# Designing a minibinder for a Tim44-like domain

A tyrosine on one of the target's helices sits amid side chains from two helices of the starting binder, with arginines and lysines nearby. The target is a eukaryotic Tim44-like domain-containing protein, and the binder has 63 residues.

Target sequence: MGLVRSIFRVGAYGTVGTTAAFFYMMRNSTFVPISPQDPIFSSATYRRNNPNRNPETKDLCVRTVPLSKIKPQLLEKEGKLVEAFCAGVWGGLGYAYQRSYLAKKYQDESTKHQLWSRQELQDATYEVGTQITDHFEVISKTPESIIVRCGDSPRKQGVRESDGLFEMAVQIKPSLGVAEFQLKSVFFKGMGTATEPPMPWHVEWLHRQYTKLMMETSVRRLML

Starting binder: MRRLTEDEFDDEFDEEIDELVDRVFESDDDSPATRIVKIVLYAIQLMYVSDPEVFEKLRELLR

Folding the sequences together gives this model.
């Protein structure tokens, strides 16, 4: 009797405490609307992969960090900060579970050339054509932004049933003394015609929490 | 006690995660806490990824 009640109370407090700790850790990130004029919607890749203009599930996660708190070597050369941010997304703690799962399922002789290990992901420069865990491919890279195609294997080159674009970007705002980190997601069905966004509300909510985790675990690697 | 370096911590974390992936769905425990953990882990497997088999397993847990 007493042992069963003690196990239940420990379990309940453990779940509540873990949930509270998660939301506290994620407090530094906010979601904002994506501008309708965002270049991602007029890009050749977006138009090619969503030819019927099917509805999207989309979000933009933002976190602002004072430049004084960023490792100074990442600010010394243009493009270094966004590369390190991207490496922190895929090579950080937030992606670790999904990375391990995908490696067990999809890492084989035909995909061994891709980035798989934590060290490979942390050391990469993410040039266009870089393939990550058989589910992401870099399609665009600038000094401020890296965009990957997601949703399915890079081996599927054409229009897909499930497709998406994921942008890891940083905007340095010298007048404010900050860097603004951005994780932008746009998901859609590429094949056929759809009337609804691809994700129901609870999947969209879970994706937003995962995106906050990726933001927190990537950006913390860039700070003093 | 020596503080772990970032790489040593990451290596130990990766080993624990790899073990979790191997065993995540072998538990017989039907407790609400275990069910919530399984739901979260299946959901993580689906983030940015199309996998009908995993989606169906998640649907069964949400029933």
């Amino acid at each position: 009797m007493g042992l069963v009640r003690s196990i239940f109370r420990v379990g309940a407090y453990g779940t509540v405490g873990t949930t509270a700790a998660f939301f506290y850790m994620m407090r530094n990130s906010t979601f904002v609307p994506i501008s309708p004029q965002d270049p991602i919607f007029s890009s050749a890749t977006y138009r090619r992969n969503n030819p019927n203009r099917n509805p999207e599930t989309k979000d933009l996660c933002v976190r602002t960090v004072p430049l004084s708190k960023i490792k100074p070597q990442l600010l010394e050369k243009e493009g270094k900060l966004v590369e390190a941010f991207c490496a922190g997304v895929w090579g950080g703690l937030g992606y670790a579970y999904q990375r391990s799962y995908l490696a067990k399922k999809y890492q084989d002789e035909s995909t061994k050339h891709q980035l798989w290990s934590r060290q490979e992901l942390q050391d990469a420069t993410y040039e266009v054509g870089t393939q990550i865990t058989d589910h992401f491919e870099v399609i665009s890279k600038t000094p401020e932004s890296i965009i990957v195609r997601c949703g399915d294997s890079p081996r599927k080159q054409g229009v897909r049933e499930s497709d998406g674009l994921f942008e890891m970007a940083v905007q340095i705002k010298p007048s404010l003394g900050v860097a603004e980190f951005q994780l932008k997601s746009v998901f859609f069905k590429g094949m056929g015609t759809a009337t609804e966004p691809p994700m129901p509300w609870h999947v969209e909510w879970l994706h937003r929490q995962y995106t906050k985790l990726m933001m927190e675990t990537s950006v913390r690697r860039l700070m003093l | 006690m020596r503080r772990l370096t970032e790489d040593e911590f990451d290596d130990e974390f990766d080993e624990e995660i790899d073990e979790l992936v191997d065993r995540v769905f072998e538990s017989d425990d039907d407790s609400p806490a275990t069910r919530i953990v399984k739901i979260v882990l299946y959901a993580i497997q689906l983030m940015y990824v199309s996998d009908p088999e995993v989606f169906e397993k998640l649907r069964e847990l949400l029933r």

That tyrosine is the target's Tyr97. All structures and binding outcomes here come from computer prediction, not laboratory measurement. Each round changes the running best, initially the starting binder.

## Round 1

Binder Asp10 pairs with target Arg118 and Arg221, and Asp18 hydrogen-bonds to target Ser100. The binder's loop residue Tyr48 fills a largely aromatic pocket including Phe136, Phe166, Phe187 and Tyr210. What's the verdict on glutamate in place of Asp10, with glycine in place of both Asp18 and Tyr48?

Favorable: predicted binding improves, and this becomes the running best. Glu10 keeps both salt bridges and reaches target Gln122 and Leu93. Gly18 makes no steady contact, while Gly48 retains only a backbone hydrogen bond to target Gly151. The binder shifts, gaining contacts with target Leu206 and His202 but losing some first-helix packing. No single change can take the credit.

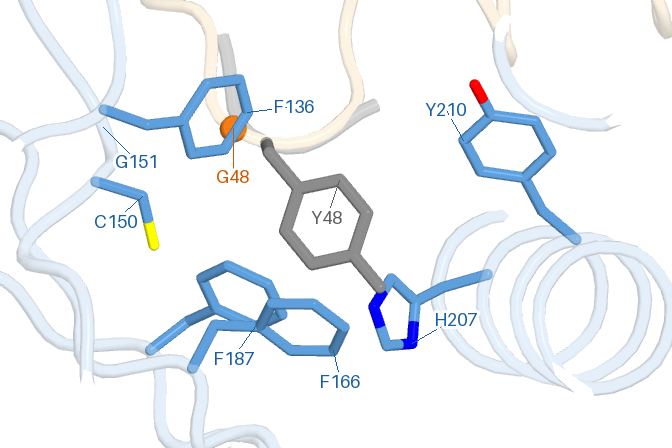
Glycine in place of binder Tyr48 near target Phe136, Gly151 and Tyr210, with the old side chain gray, the new residue orange and target residues blue. Throughout, dashed lines are the polar contacts of just the one model drawn; the text counts only contacts that most of the models share.

## Round 2

Asp7, in the binder's first helix, holds target Arg118 through a salt bridge and a backbone hydrogen bond. Is tryptophan in place of Asp7 an upgrade?

No, it's a sideways move in the prediction, so Asp7 stays. Tryptophan only grazes target Arg118 and Gln119. The lost bridge may matter little because other binder acids also engage that arginine.

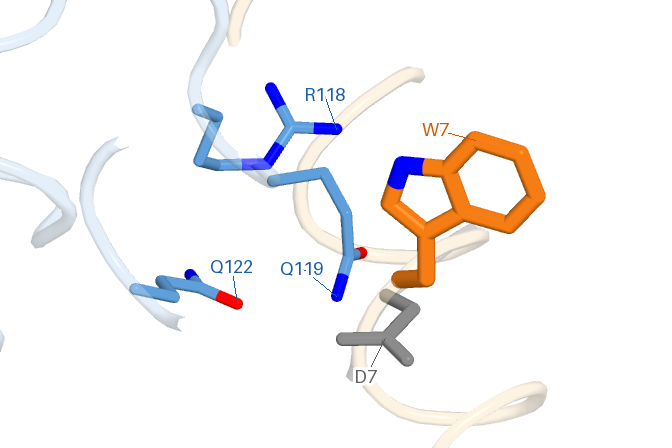
Tryptophan in place of binder Asp7, with target Arg118, Gln119 and Gln122.

## Round 3

One helical turn along, binder Asp11 also pairs with target Arg118. Is phenylalanine in place of Asp11 likely to gain or lose affinity?

Likely neither: predicted affinity holds, and the running best stands. Phenylalanine finds no lasting partner, and binder Asp7 also releases Arg118. Binder Glu10 and Asp14 presumably suffice there.

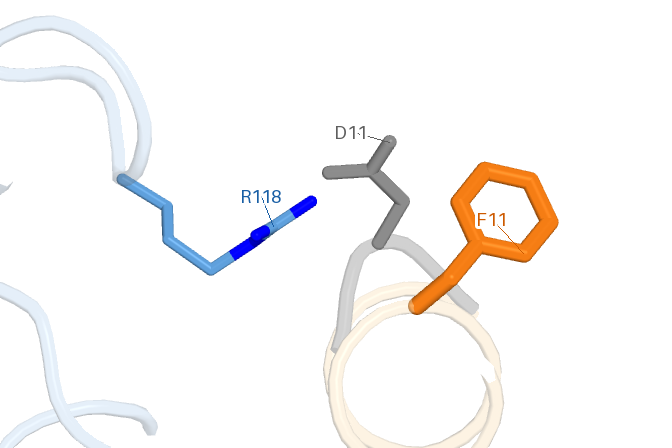
Phenylalanine in place of binder Asp11, with target Arg118.

## Round 4

Ser50, in the binder's loop, forms a backbone hydrogen bond with target Gly151. What outcome is expected from histidine in place of Ser50?

Predicted binding improves, and His50 is carried forward. The backbone bond survives, and the ring rests against target Asp152, Glu161 and Ser162. Covering this extra polar surface probably explains the gain.

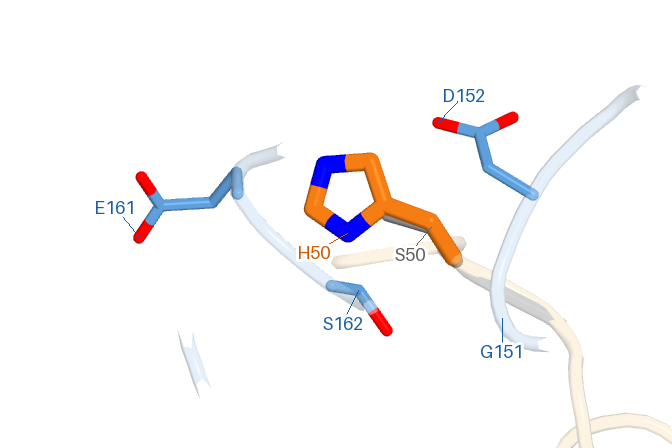
Histidine in place of binder Ser50, with target Gly151, Asp152, Glu161 and Ser162.

## Round 5

Binder Phe13 lies against target Leu93 and Ala96, Gln45 meets Tyr97 and Tyr101, and Val49 touches His135. What's the binding verdict on aspartate in place of Phe13, asparagine in place of Gln45 and alanine in place of Val49?

Unfavorable: modelled binding weakens, and the changes are dropped. Asn45 and Ala49 keep their partners, but Asp13 has none, the binder shifts and its His50 loses some packing. Putting a charge opposite a nonpolar patch is a plausible culprit, though it is not tested alone.

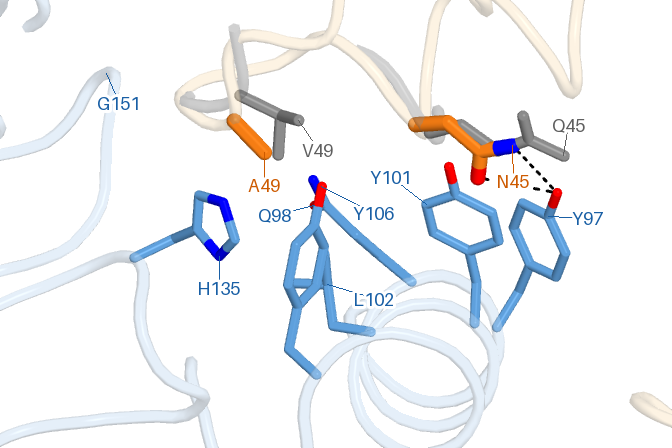
Alanine in place of binder Val49 and asparagine in place of Gln45, with target Tyr97, Tyr101 and His135.

## Round 6

Gln45, ending the binder's second helix, hydrogen-bonds to target Tyr97 and touches Tyr101. Binder Met47 lies against target Leu206, His207 and Tyr210. Are isoleucine in place of Gln45 and histidine in place of Met47 an upgrade?

Yes, the pair is a predicted upgrade and joins the running best. Ile45 nestles against Tyr97 and Tyr101 and gains a backbone hydrogen bond to target Gln98, while His47 adds a hydrogen bond to His207. Binder Ile17, Leu20 and Val21 also gain packing. Either change could help, since isoleucine suits aromatic faces and histidine offers a polar ring.

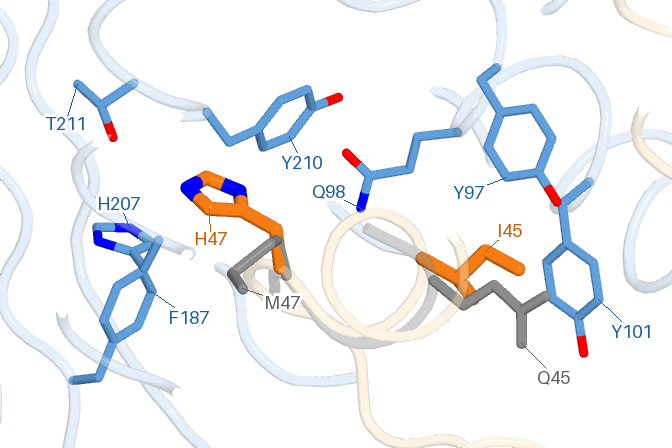
Histidine in place of binder Met47 and isoleucine in place of Gln45, with target Tyr97, Tyr101, His207 and Tyr210.

## Round 7

Val21, in the binder's first helix, sits against target Tyr97, Tyr101 and Lys104. Is glycine in place of Val21 likely to gain or lose affinity?

It is predicted to lose a great deal, so Val21 stays. No reliable bound arrangement emerges. Glycine removes the side chain covering the tyrosines and probably loosens the helix too.

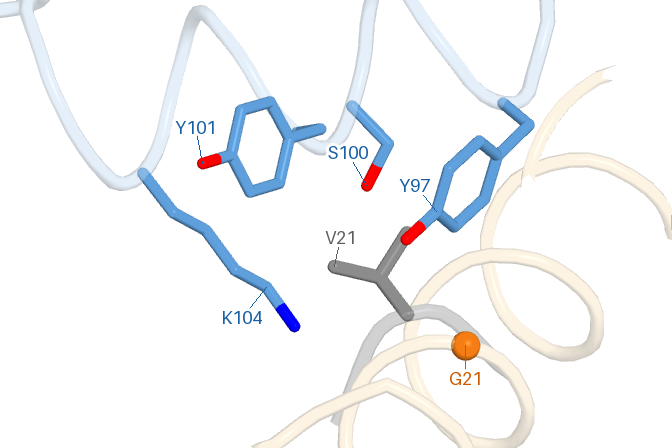
Glycine in place of binder Val21, with target Tyr97, Tyr101 and Lys104.

## Round 8

Glu15, on the same binder helix, has no steady target contact. What outcome is expected from arginine in place of Glu15?

Predicted binding is badly impaired, with no trustworthy placement of the binder, and Glu15 stays. Contacts do not explain this. Reversing a charge might weaken the acidic helix's attraction to the basic site.

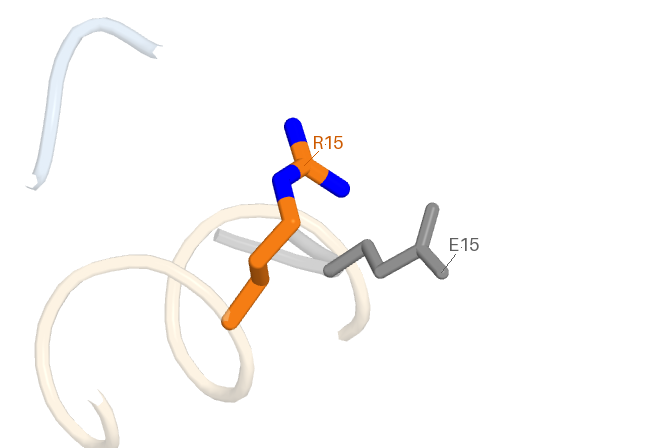
Arginine in place of binder Glu15, laid onto the earlier design's pose, with no target residue close enough to draw.

## Round 9

Binder Asp7 still forms a salt bridge with target Arg118. What's the binding verdict on glutamate in place of Asp7?

Indifferent: no real change is predicted, and Asp7 remains. Glutamate merely brushes target Arg118 and Gln119, as tryptophan does, again suggesting that this bridge is dispensable.

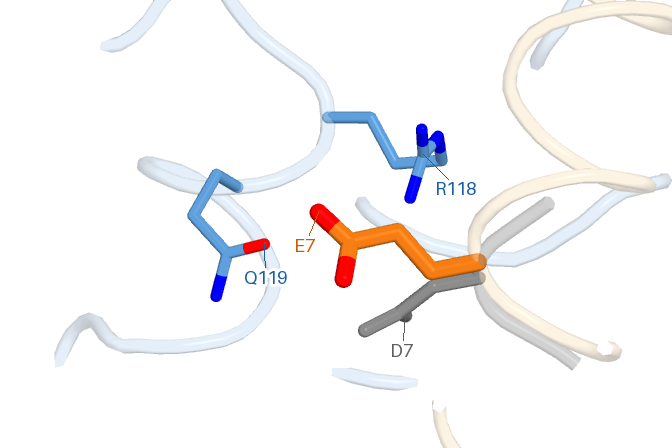
Glutamate in place of binder Asp7, with target Arg118 and Gln119.

## Round 10

Phe55, in the binder's third helix, makes no lasting contact with the target. What's the verdict on glutamine in place of Phe55?

Favorable: computed binding improves, and Gln55 is kept. Glutamine makes no steady contact either, so the interface offers no explanation. The effect may lie within the binder's own fold.

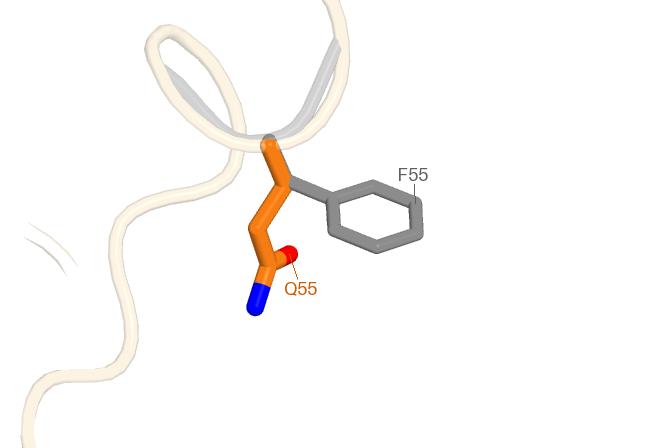
Glutamine in place of binder Phe55, with no target residue close enough to draw.

## Round 11

Asp14, in the binder's first helix, bridges target Arg99 and Arg118. Is alanine in place of Asp14 an upgrade?

No, it's a large predicted downgrade, and Asp14 stays. Alanine only skims target Leu93 and Ala96, while binder Ile17, Leu20 and Val21 each lose a contact. The double salt bridge appears to hold this helix in position.

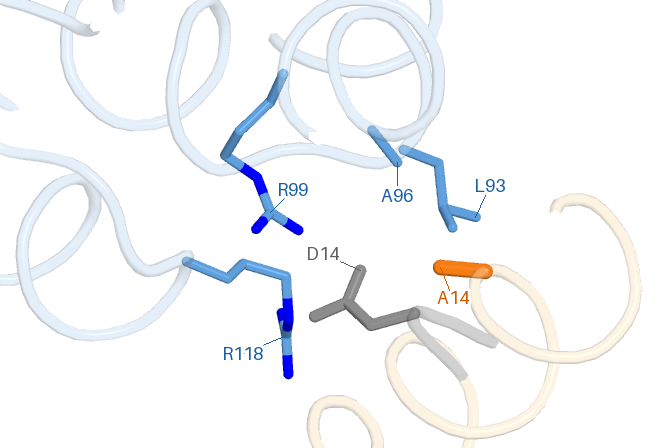
Alanine in place of binder Asp14, with target Leu93, Ala96, Arg99 and Arg118.

## Round 12

Val40, in the binder's second helix, grazes target Leu206, and the loop's Val49 rests on target Leu102 and His135. Are isoleucine in place of Val40 and phenylalanine in place of Val49 likely to gain or lose affinity?

A heavy loss is predicted, and both valines stay. Ile40 has no steady partner. Phe49 adds target Tyr106, but binder Ala43, Ile44 and His50 each lose packing. Extra bulk at either position may displace the neighbors.

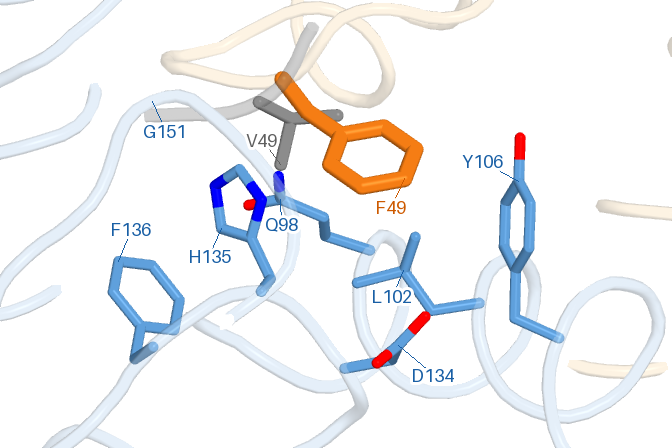
Phenylalanine in place of binder Val49, with target Leu102, Tyr106 and His135.

## Round 13

Binder Asp14 pairs with target Arg99 and Arg118, Glu16 brushes Val4, and Asp22 pairs with Lys104. What outcome is expected from tryptophan in place of both Asp14 and Glu16, with tyrosine in place of Asp22?

Modelled binding is severely impaired, and none is kept. Trp14 reaches target Ala96, the other rings find no steady partner, and the salt bridges at 14 and 22 vanish. Losing Asp14 could be enough, judging from round 11.

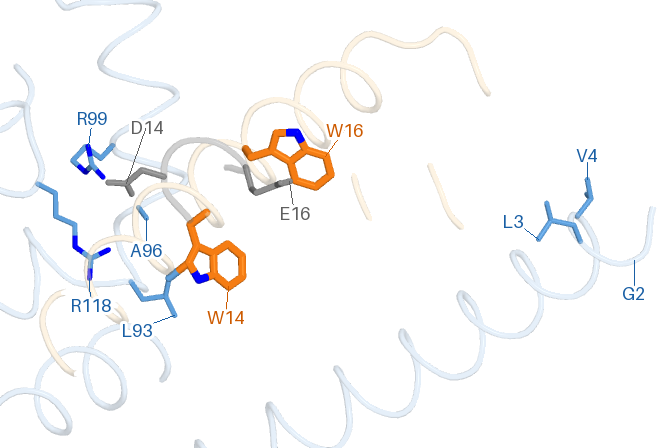
Tryptophan in place of binder Asp14 and Glu16, with target Val4, Ala96, Arg99 and Arg118.

## Round 14

Binder Leu20 and Leu41 both press on target Tyr97, with Leu20 also reaching Phe8, while binder Ile39 skims target Leu206. What's the binding verdict on glycine in place of Leu20, threonine in place of Ile39 and isoleucine in place of Leu41?

Unfavorable: predicted binding is far weaker, with no dependable bound structure, and the running best stands. Disturbed packing around Tyr97 or a destabilized binder could be responsible, but the changes cannot be separated.

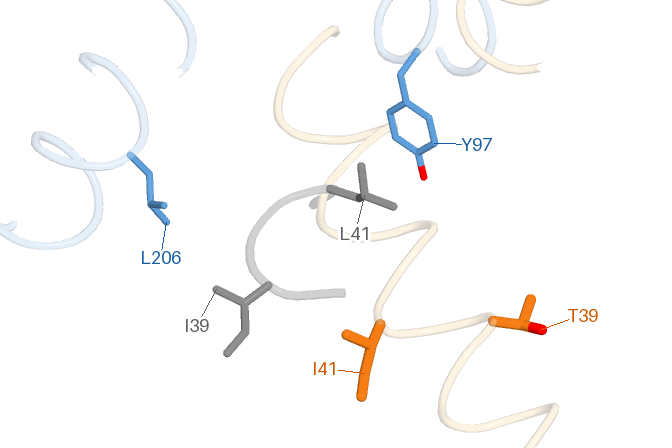
Threonine in place of binder Ile39 and isoleucine in place of Leu41, laid onto the earlier design's pose, with target Tyr97 and Leu206.

## Round 15

Binder His50 shares a backbone hydrogen bond with target Gly151 and touches Ser162. What's the verdict on proline in place of His50?

Unfavorable, with weaker predicted binding, so His50 stays. Proline contacts target Gly151, Asp152 and Ser162, but the hydrogen bond disappears. The likely reason is that it lacks the backbone NH of serine and histidine.

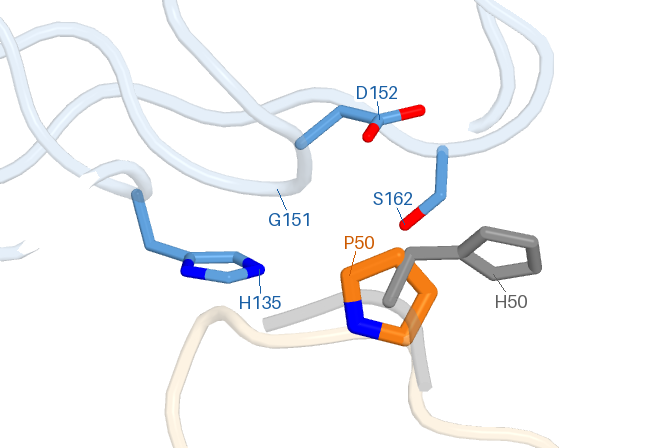
Proline in place of binder His50, with target Gly151, Asp152 and Ser162.

## Round 16

Binder Glu10 engages target Arg118, Arg221 and Gln122, Phe13 covers Leu93 and Ala96, and Val24 grazes Tyr97. Are aspartate in place of Glu10, leucine in place of Phe13 and isoleucine in place of Val24 an upgrade?

No, they're a predicted downgrade and are discarded. Asp10 keeps only Arg118, Leu13 scarcely reaches Leu93, and Ile24 still just grazes Tyr97. Reduced reach at 10, 13 or both may be the cause.

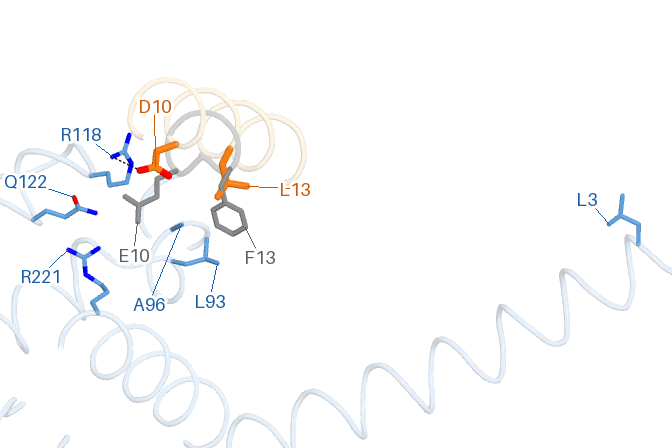
Aspartate in place of binder Glu10 and leucine in place of Phe13, with target Leu93, Ala96, Arg118, Gln122 and Arg221.

## Round 17

Binder Gly48 makes a backbone hydrogen bond with target Gly151. Is serine in place of Gly48 likely to gain or lose affinity?

It is expected to lose much affinity, so Gly48 stays. Serine bonds to target Gln98 and touches Phe136, but the Gly151 bond goes, along with binder Asp51's packing against target Tyr101. Tyrosine and glycine both make that backbone bond, so its loss may matter more than size alone.

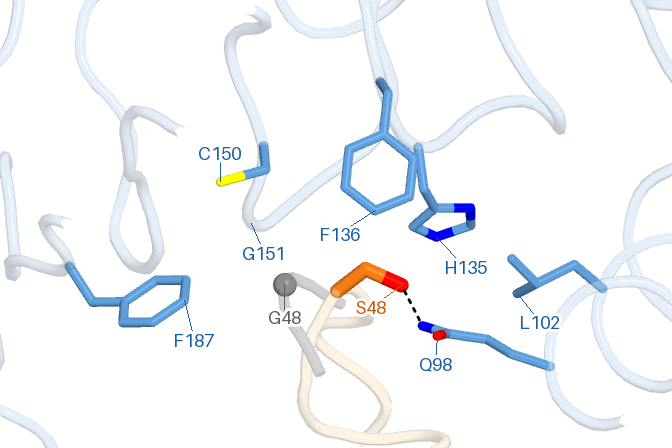
Serine in place of binder Gly48, with target Gln98, Phe136 and Gly151.

## What this target wants

The overall best is the design from round 10, combining Glu10, Gly18, Ile45, His47, Gly48, His50 and Gln55. Its modelled interface is confident, and it is predicted to bind far better than the start.

Final binder: MRRLTEDEFEDEFDEEIGELVDRVFESDDDSPATRIVKIVLYAIILHGVHDPEVQEKLRELLR

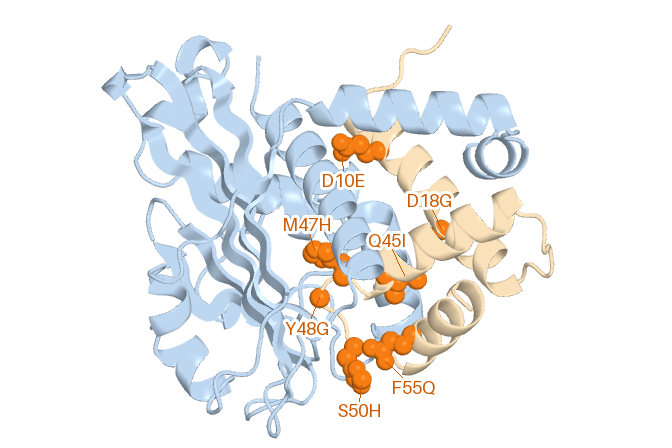
The final complex, with the target pale blue, the binder pale orange and side chains that differ from the start as orange spheres.

The predictions favor acids facing the target's basic residues, above all binder Asp14 between Arg99 and Arg118. The best design also has Glu10 reaching Arg221 and Asp22 meeting Lys104, whereas binder positions 7 and 11 tolerate change.

They favor nonpolar side chains along the target's helix: binder Phe13 over Leu93 and Ala96, and Ile17, Leu20, Val21, Leu41 and Ile45 around Tyr97 and Tyr101. Of these, only Val21 is tested alone.

In the binder's loop, they favor histidines at 47 and 50, beside target His207 and Ser162, and backbone hydrogen bonds from 48 and 50 to target Gly151. Away from the interface, glutamine is preferred to phenylalanine at 55.

The predictions argue against removing binder Asp14, reversing the charge at 15, placing glycine at 21, enlarging 40 and 49 together, or breaking the loop's backbone bonds with serine at 48 or proline at 50.